Reworking a minibinder for the C-terminal domain of a GreA/GreB transcription elongation factor

The target is the C-terminal domain of a GreA/GreB-family transcription elongation factor from Weeksellaceae.

Target sequence: MKRADIITIIIEKQKGVIDSLKQTVERYKTASDMDEESTHDPEDFSQQTQAKDMQLRYEKTLKEAEQNLAFLEGELKTSHDKIERGALIETDQSFLFVGISVPVFIFESKEVVTFSDHAPVFQNIKRKNKGESIEVGSKSLQIIDFC
Starting binder sequence, the first baseline: QSEFERFQREEREAAEIGEEKAKKQARRLAGDGYDEEEFEEMYEEYADAFFFEILAERRKARQ

This is the structural model for those sequences.
């Protein structure tokens, strides 16, 4: 119940990010298109090259965001009982979700904090289990359950 | 024309706010326990996330 509800919130946030990325890519693609009348101006060539570079960068980011959405949708069908990619950990003070980084939000009066399994914070806690304490930032959190 | 300039201004504003929020979140998670390189890694985890959330919210608010 908590797992599905929290992951659904994250999915909706990720869909918003993907939609924003698609709009950004389209804007830079339009800006990178050359008007034949302006292609001879050195300043116009520089601006078109910069816009193309940004388009390509954001296309890569969009691809990664879409892969993250697919990961999240798959995690609606899974469960975890240890700290690993896809785990949702309830602590005495917060929820921790491993696998993607989204801005912090509130669920049932607790913060939901997210990070990838590449983040330094993950490396510090990955060996801990239910009932143990973990250090996240300046806080000591007690693991209550895996959701 | 000026639509692209408005888009770039919107992007710049979201980047400024997103950077501040991402640094704050990274500092919360790192505390005093991470060196400078580890802090930068935590910051990079959130930089794009805050940026695109702000852009999405502002674009939705205009519609």
């Amino acid at each position: 119940m908590k797992r599905a509800d929290i992951i659904t919130i994250i999915i909706e946030k990720q869909k918003g990010v993907i939609d924003s990325l698609k709009q950004t890519v389209e804007r830079y693609k339009t800006a990178s298109d050359m008007d034949e009348e302006s292609t001879h101006d050195p300043e116009d060539f520089s601006q078109q090259t910069q816009a193309k570079d940004m388009q390509l960068r954001y296309e890569k980011t969009l691809k990664e965001a879409e892969q993250n959405l697919a990961f999240l949708e798959g995690e609606l069908k899974t469960s975890h009982d240890k700290i690993e990619r896809g785990a949702l950990i309830e602590t005495d003070q917060s929820f921790l979700f491993v696998g993607i980084s989204v801005p912090v939000f509130i669920f049932e009066s607790k913060e939901v904090v997210t990070f990838s399994d590449h983040a330094p914070v993950f490396q510090n806690i990955k060996r801990k289990n239910k009932g143990e304490s973990i250090e996240v930032g300046s806080k000591s959190l007690q693991i209550i359950d895996f959701c | 024309q000026s639509e692209f300039e408005r888009f770039q201004r919107e992007e710049r504003e979201a980047a400024e706010i997103g950077e501040e929020k991402a640094k704050k979140q990274a500092r919360r998670l790192a505390g005093d326990g991470y060196d400078e390189e580890e802090f930068e890694e935590m910051y990079e985890e959130y930089a794009d996330a805050f940026f695109f959330e702000i852009l999405a919210e502002r674009r939705k608010a205009r519609q």

Structures and outcomes alike are computed here; no binding has been measured.

1. What happens when L29F on helix 1 is combined with E45K on helix 2? This design is predicted to bind worse than the baseline, which stays as it is. The binder's Leu29 packs against the target's Val113 and shares a backbone-to-backbone hydrogen bond with its Gly137. Phe29 reaches more of the target, touching Val113, Phe115, Val121 and Val136, but that backbone bond is gone. Glu45 hydrogen-bonds to the target's Ser101 and Ser116 and packs on Ala119, whereas Lys45 only grazes Ser101. One possible reason is that the bulkier ring at 29 disturbs the backbone pairing, though the two changes are not separated.

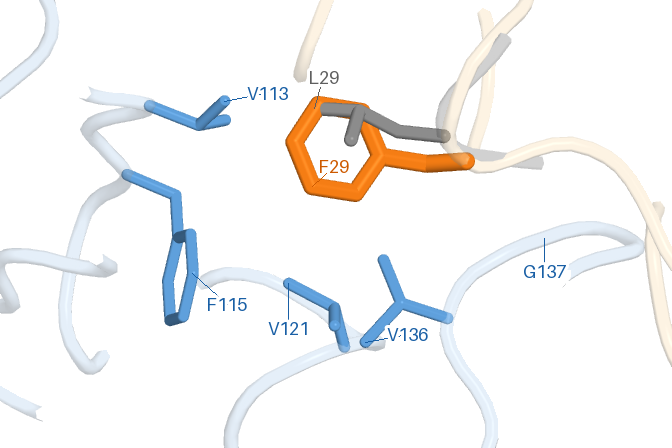
Close-up of L29F near the target's Val113, Phe115, Val121, Val136 and Gly137, with the old side chain in gray, the new one in orange and the target's residues in blue. Each close-up shows one of several predicted models, with close polar atoms joined by dashes; the text goes by what most predictions agree on, which may be fewer bonds.

2. How does the baseline respond to E11L on helix 1 together with Y46R on helix 2? The pair is predicted to diminish binding, so neither change is kept. Leu11 still packs on the target's Tyr28 but gives up the hydrogen bond that Glu11 makes to it. Arg46 keeps the side-chain hydrogen bond to the backbone of the target's Thr114, yet loses Tyr46's packing on Ser101. Elsewhere, the binder's Glu3 loses its salt bridge with the target's Arg27, and Leu29 loses its backbone bond to Gly137. Arginine has no aromatic ring to replace tyrosine's, which may contribute.

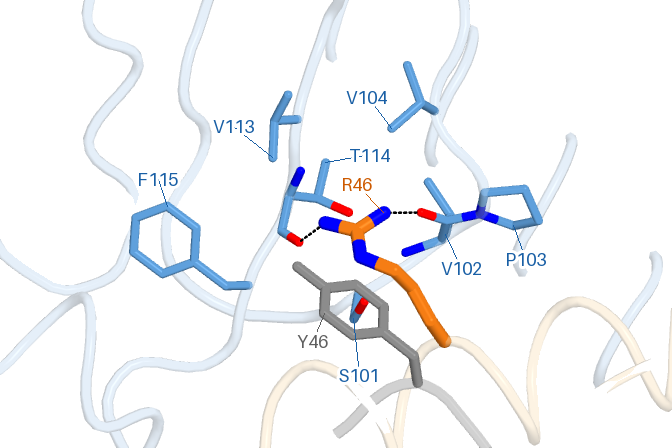
Close-up of Y46R beside the target's Ser101, Val102, Pro103, Val104, Val113, Thr114 and Phe115.

3. Can helix 2 take E45K and L55V together? Predicted affinity stays about level, and the baseline is unchanged. Glu45 again trades its hydrogen bonds to the target's Ser101 and Ser116, and its packing on Ala119, for a faint lysine contact with Ser101. Residue 55 sits at the edge of the interface: leucine skims the target's Ser20 and Thr24, and valine skims only Ser20. The binder's Arg59 also loses hydrogen bonds to the backbone of Ser20 and to Thr24. So many lost contacts would suggest a weaker design, and the remaining ones do not explain why it holds level.

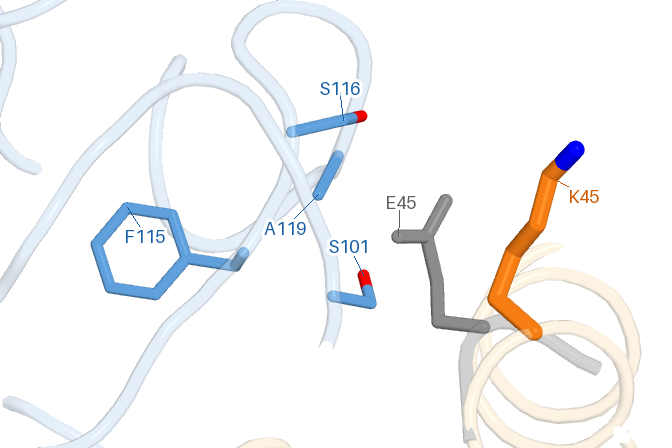
Close-up of E45K and the target's Ser101, Phe115, Ser116 and Ala119.

4. What do two new aromatic residues do, R28Y on helix 1 and F52W on helix 2? Binding is predicted to be about the same, and the baseline remains. The binder's Arg28 forms a salt bridge with the target's Glu111 but lies close to Lys139, which carries the same charge. Tyr28 on the binder hydrogen-bonds to Glu111 instead and packs on Lys139. Trp52 keeps Phe52's contacts with the target's Val17, Leu21 and Tyr58, adds Ser20 and Thr24, and drops Thr61. Losing a charge attraction while also removing a repulsion may roughly balance out at position 28.

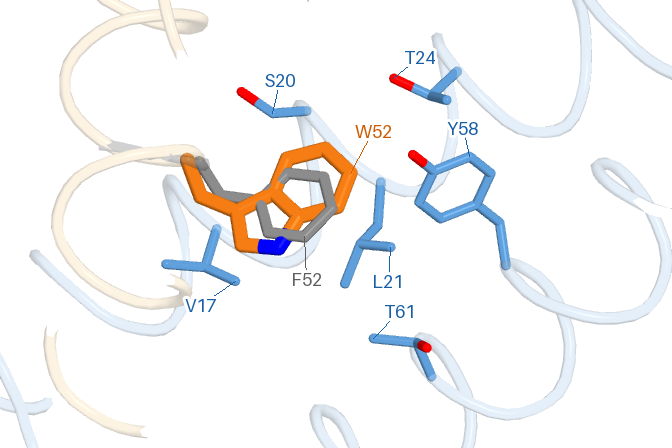
Close-up of F52W among the target's Val17, Ser20, Leu21, Thr24, Tyr58 and Thr61.

5. What if E11L is paired with R59W, near the end of helix 2? This design is predicted to bind better, and both changes are carried forward into a new baseline. Leu11 keeps its packing on the target's Tyr28 without Glu11's hydrogen bond. Arg59 hydrogen-bonds to the target's Ser20 and Thr24 and packs on Gln23; Trp59 gives up those bonds and packs on Ser20 and Gln23. Nearby, the binder's Phe52 gains contact with Ser20, and Ala56 gains contact with Gly16. Tryptophan's broad ring may repay the lost hydrogen bonds, but the pair does not show which change matters.

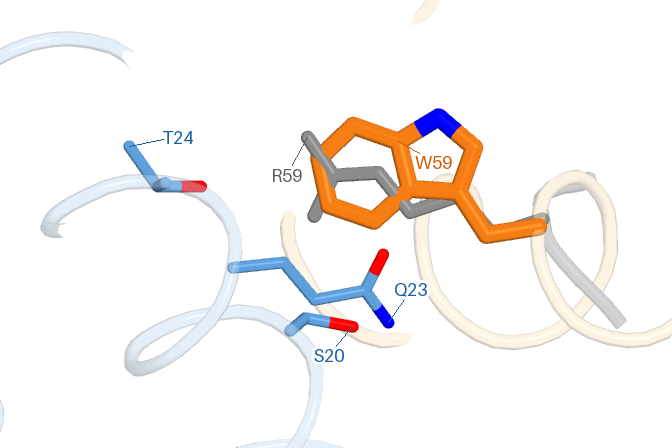
Close-up of R59W with the target's Ser20, Gln23 and Thr24.

6. Does the new baseline tolerate smaller side chains on helix 2, E45A with L55A? Predicted affinity decreases, and both changes are dropped. Ala45 loses Glu45's hydrogen bonds to the target's Ser101 and Ser116 and its packing on Ala119, leaving a slight touch on Ser101. Ala55 skims only Ser20, where Leu55 also skims Thr24. Some new contacts appear, including the binder's Tyr46 on Val102 and Phe51 on Tyr58, while Ala56 comes away from Gly16. Two side chains shrink at once, so lost bulk may be part of the cause.

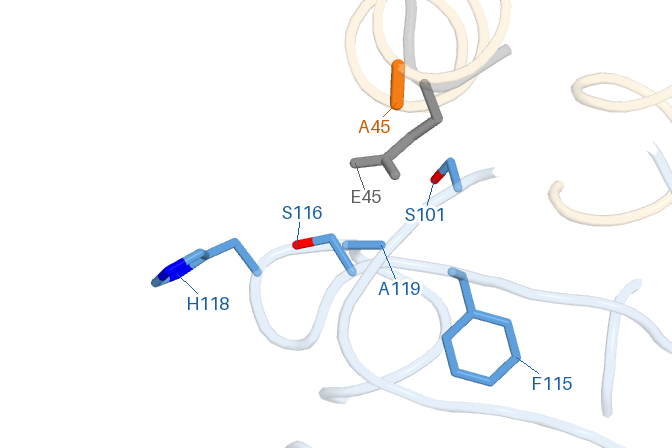
Close-up of E45A and the target's Ser101, Phe115, Ser116, His118 and Ala119.

7. What follows from placing leucine at two positions, Q25L on helix 1 and F50L on helix 2? Predicted affinity barely moves, and the baseline stands. Residue 25 packs on the target's Val104 both as glutamine and as leucine. Residue 50 packs on the target's Pro103 both as phenylalanine and as leucine. The binder's Ala49 and Ala56 lose their respective contacts with Val102 and Gly16. Since leucine is nonpolar and large enough to keep both main contacts, a level result is plausible.

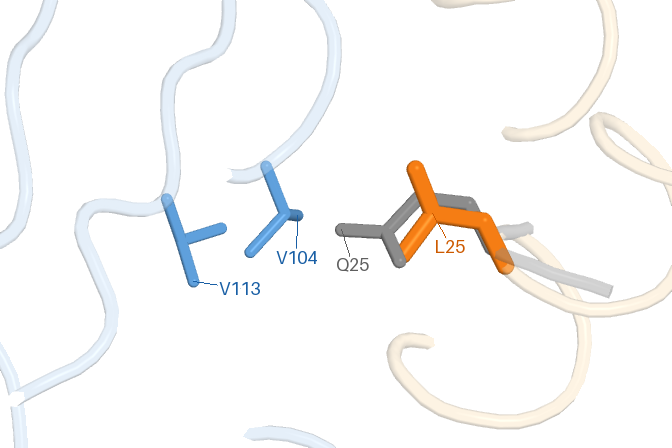
Close-up of Q25L near the target's Val104 and Val113.

8. What do Y46F and E53G, both on helix 2, do to the baseline? The design is predicted to bind about equally well, so nothing is carried forward. Phe46 still packs on the target's Ser101 but lacks the hydroxyl with which Tyr46 bonds to the backbone of Thr114. Glu53 makes a salt bridge with the target's Lys13 and packs on Pro103; Gly53 merely brushes Val17. The binder's Met42 gains Ala119, and Ala49 exchanges Pro103 for Ser101. Keeping an aromatic ring at 46 may help, but the contacts do not fully account for the level outcome.

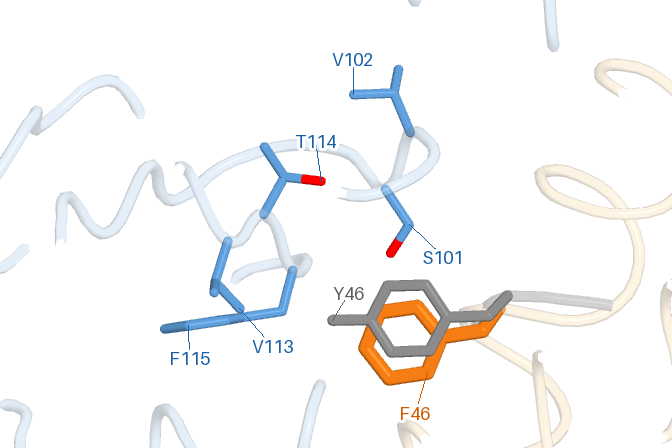
Close-up of Y46F beside the target's Ser101, Val102, Val113, Thr114 and Phe115.

9. How does adding positive charge to helix 1 turn out, with E3R and Q25R? Predicted affinity shows no clear shift, and the baseline is kept. Arg25 retains Gln25's packing on the target's Val104 and gains a salt bridge with Glu111. Residue 3 has only a marginal contact with the target's Arg27 before and after the change. Arg3 does, however, put a positive charge near another positive charge, which may offset some of the attraction gained at position 25.

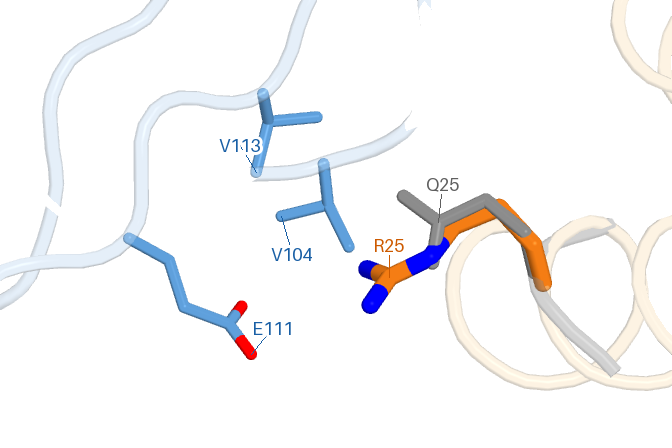
Close-up of Q25R with the target's Val104, Glu111 and Val113.

10. What happens when L29M on helix 1 accompanies Y46R on helix 2? The combination is predicted to bind worse, and the baseline does not change. Met29 packs on the target's Val113 and Val136 but loses Leu29's backbone bond to Gly137. The binder's neighboring Arg28 and Ala30 gain backbone hydrogen bonds to Lys139 and Ser138. Arg46 keeps its bond to the backbone of Thr114 but not the packing on Ser101. Glu45 also loses its hydrogen bond to Ser101 and its packing on Ala119. The missing aromatic ring at 46 may again matter, though position 29 changes too.

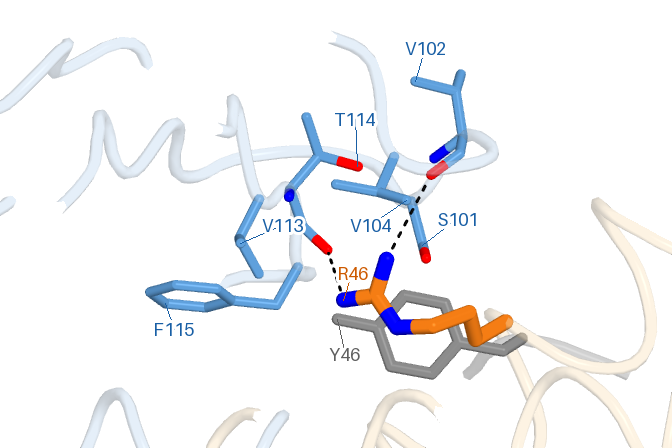
Close-up of Y46R and the target's Ser101, Val102, Val104, Val113, Thr114 and Phe115.

11. And A49G with L55R, both on helix 2? This pair is predicted to diminish binding, and the baseline carries on without it. Ala49 packs on the target's Val102 and Pro103, while Gly49 has just a light touch on Pro103. Arg55 gains a hydrogen bond to the target's Thr24, where Leu55 makes only marginal contact. Meanwhile the binder's Phe52 loses its packing on Ser20, and Phe52 and Ala56 both lose backbone hydrogen bonds to that residue. Glycine has no side chain to pack and makes a helix more flexible, a possible reason for the decline.

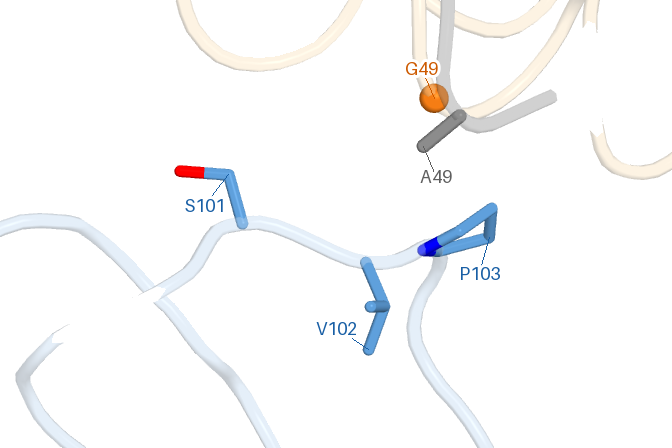
Close-up of A49G near the target's Ser101, Val102 and Pro103.

12. What becomes of the baseline with F50Y and E53L, both on helix 2? Predicted affinity increases, and both changes join the baseline. Tyr50 packs on the target's Pro103, just as Phe50 does. Leu53 gives up Glu53's salt bridge with the target's Lys13, but it keeps Pro103 and now packs on Lys13, Gly16 and Val17 as well. Ala49 loses its contacts with Val102 and Pro103. A nonpolar leucine suits the nonpolar Val17, which may help, although F50Y arrives at the same time.

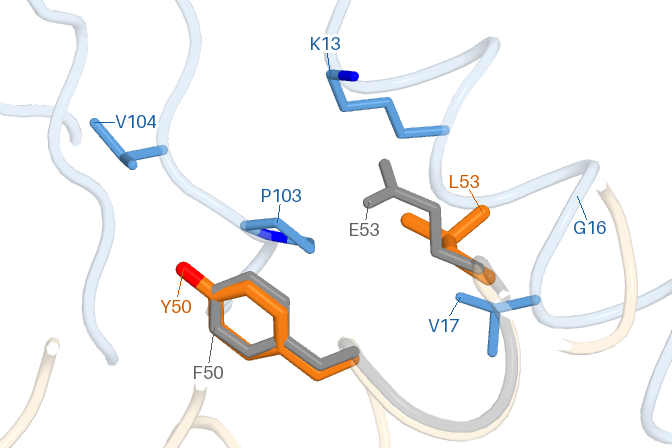
Close-up of E53L and F50Y among the target's Lys13, Gly16, Val17, Pro103 and Val104.

13. Can two phenylalanines on helix 1 become tyrosines, F4Y and F7Y? The design is predicted to bind worse, so both phenylalanines stay in the baseline. Phe4 packs on the target's Tyr28 and Ala31, but Tyr4 holds no lasting contact. Phe7 packs on Thr24, Arg27 and Tyr28, but Tyr7 keeps only Arg27. Each change adds a polar hydroxyl to a ring that works by packing, which may be what loosens this end of the helix.

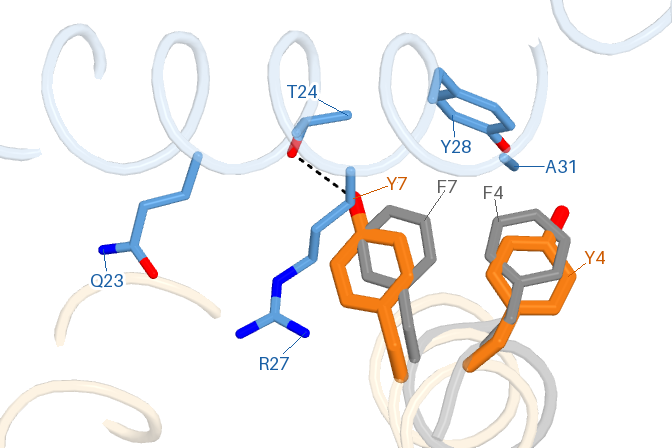
Close-up of F7Y and F4Y with the target's Gln23, Thr24, Arg27, Tyr28 and Ala31.

14. What if F7Y comes with L53Q on helix 2 instead? Binding is again predicted to diminish, and the baseline is untouched. Tyr7 this time hydrogen-bonds to the target's Thr24 and packs on Thr24 and Arg27, but loses Tyr28. Gln53 keeps Pro103 and lets go of Lys13, Gly16 and Val17. The binder's Ala49 regains Val102 and Pro103, while Phe52 loses its contacts with Ser20. Polar glutamine is a poorer match than leucine for Val17, a likely part of the loss.

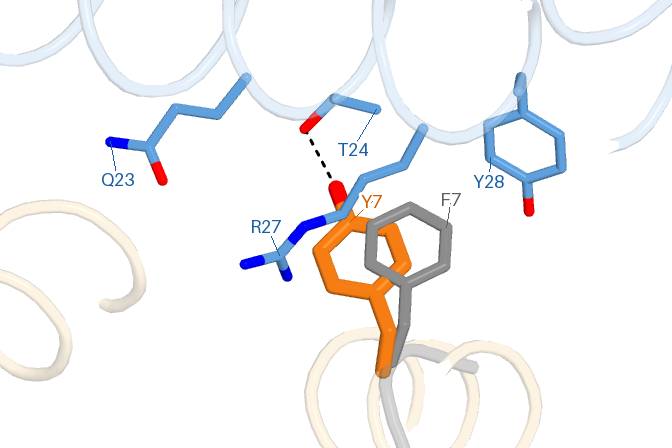
Close-up of F7Y beside the target's Gln23, Thr24, Arg27 and Tyr28.

15. How does F7Y fare alongside F52M on helix 2? This design is predicted to bind worse, and neither change is adopted. Met52 preserves all of Phe52's listed contacts: packing on the target's Val17, Ser20, Leu21 and Tyr58, plus a backbone hydrogen bond to Ser20. Tyr7 again packs on Arg27 alone, without Thr24 and Tyr28. The visible losses are therefore at position 7, though methionine's lack of an aromatic ring could also count.

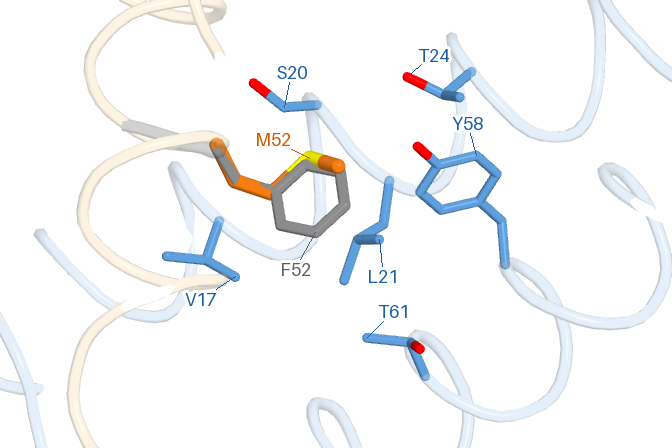
Close-up of F52M and the target's Val17, Ser20, Leu21, Thr24, Tyr58 and Thr61.

16. What is the effect of F4A on helix 1 with M42W on helix 2? Predicted affinity is essentially unchanged, and the baseline stays. Ala4 loses Phe4's packing on the target's Tyr28 and Ala31. Trp42 keeps Met42's contacts with Ala119, Pro120 and Val121 and adds Phe115. The larger aromatic surface at 42 may make up for what is lost at 4, but only the sum of the two is seen.

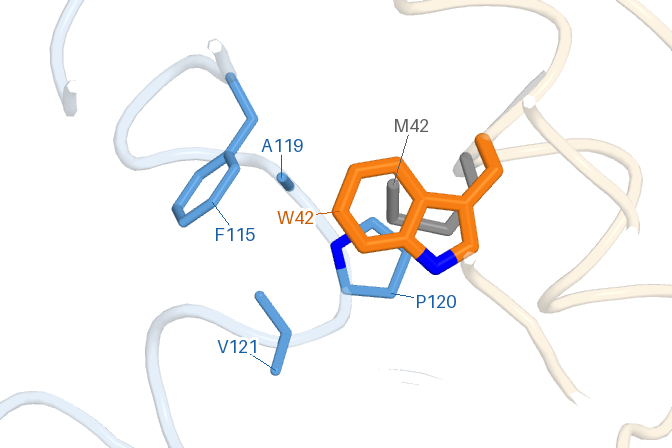
Close-up of M42W near the target's Phe115, Ala119, Pro120 and Val121.

The overall best is therefore the baseline from design 12, which carries E11L, F50Y, E53L and R59W and is predicted to bind better than the starting binder.

Final binder sequence: QSEFERFQRELREAAEIGEEKAKKQARRLAGDGYDEEEFEEMYEEYADAYFFLILAERWKARQ

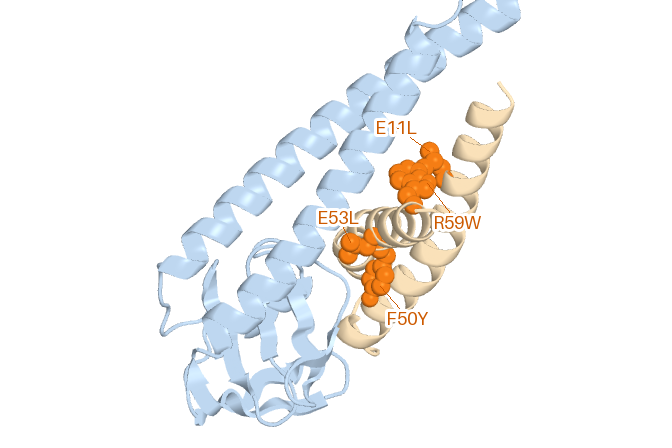
The whole final complex, with the target in pale blue, the binder in pale orange and the side chains that differ from the start as orange spheres.

What does this target want from a binder? Along its helical face, the predictions favor nonpolar and aromatic side chains. Phe7 is the most consistent case: tyrosine there appears in three designs, all predicted to bind worse, though each has a second change. Leucine at 53, against Lys13, Gly16 and Val17, and tryptophan at 59, against Ser20 and Gln23, both belong to designs predicted to improve, but neither is tested alone. Leucine at 11 keeps contact with Tyr28, yet it appears in one better design and one worse. Phe52 sits among Val17, Leu21 and Tyr58; tryptophan there comes out level, and methionine appears only in a worse design.

Around the target's strands and loops, Leu29 is best left alone, since phenylalanine and methionine both come with worse predictions and a lost backbone bond to Gly137. Position 46, by Ser101 and Thr114, seems to need an aromatic ring: arginine appears in two worse designs, phenylalanine in a level one. Glu45 offers hydrogen bonds to Ser101 and Ser116, but its worth is unsettled, because lysine comes out worse once and level once, and alanine worse.

Some positions look forgiving. Residue 25 accepts leucine or arginine against Val104, and residue 50 packs on Pro103 as phenylalanine, leucine or tyrosine. The predictions advise against adding polarity at 7, trading leucine for glutamine at 53, or putting glycine at 49. As most of these changes came in pairs, testing them singly would be the surest way to sharpen the lessons.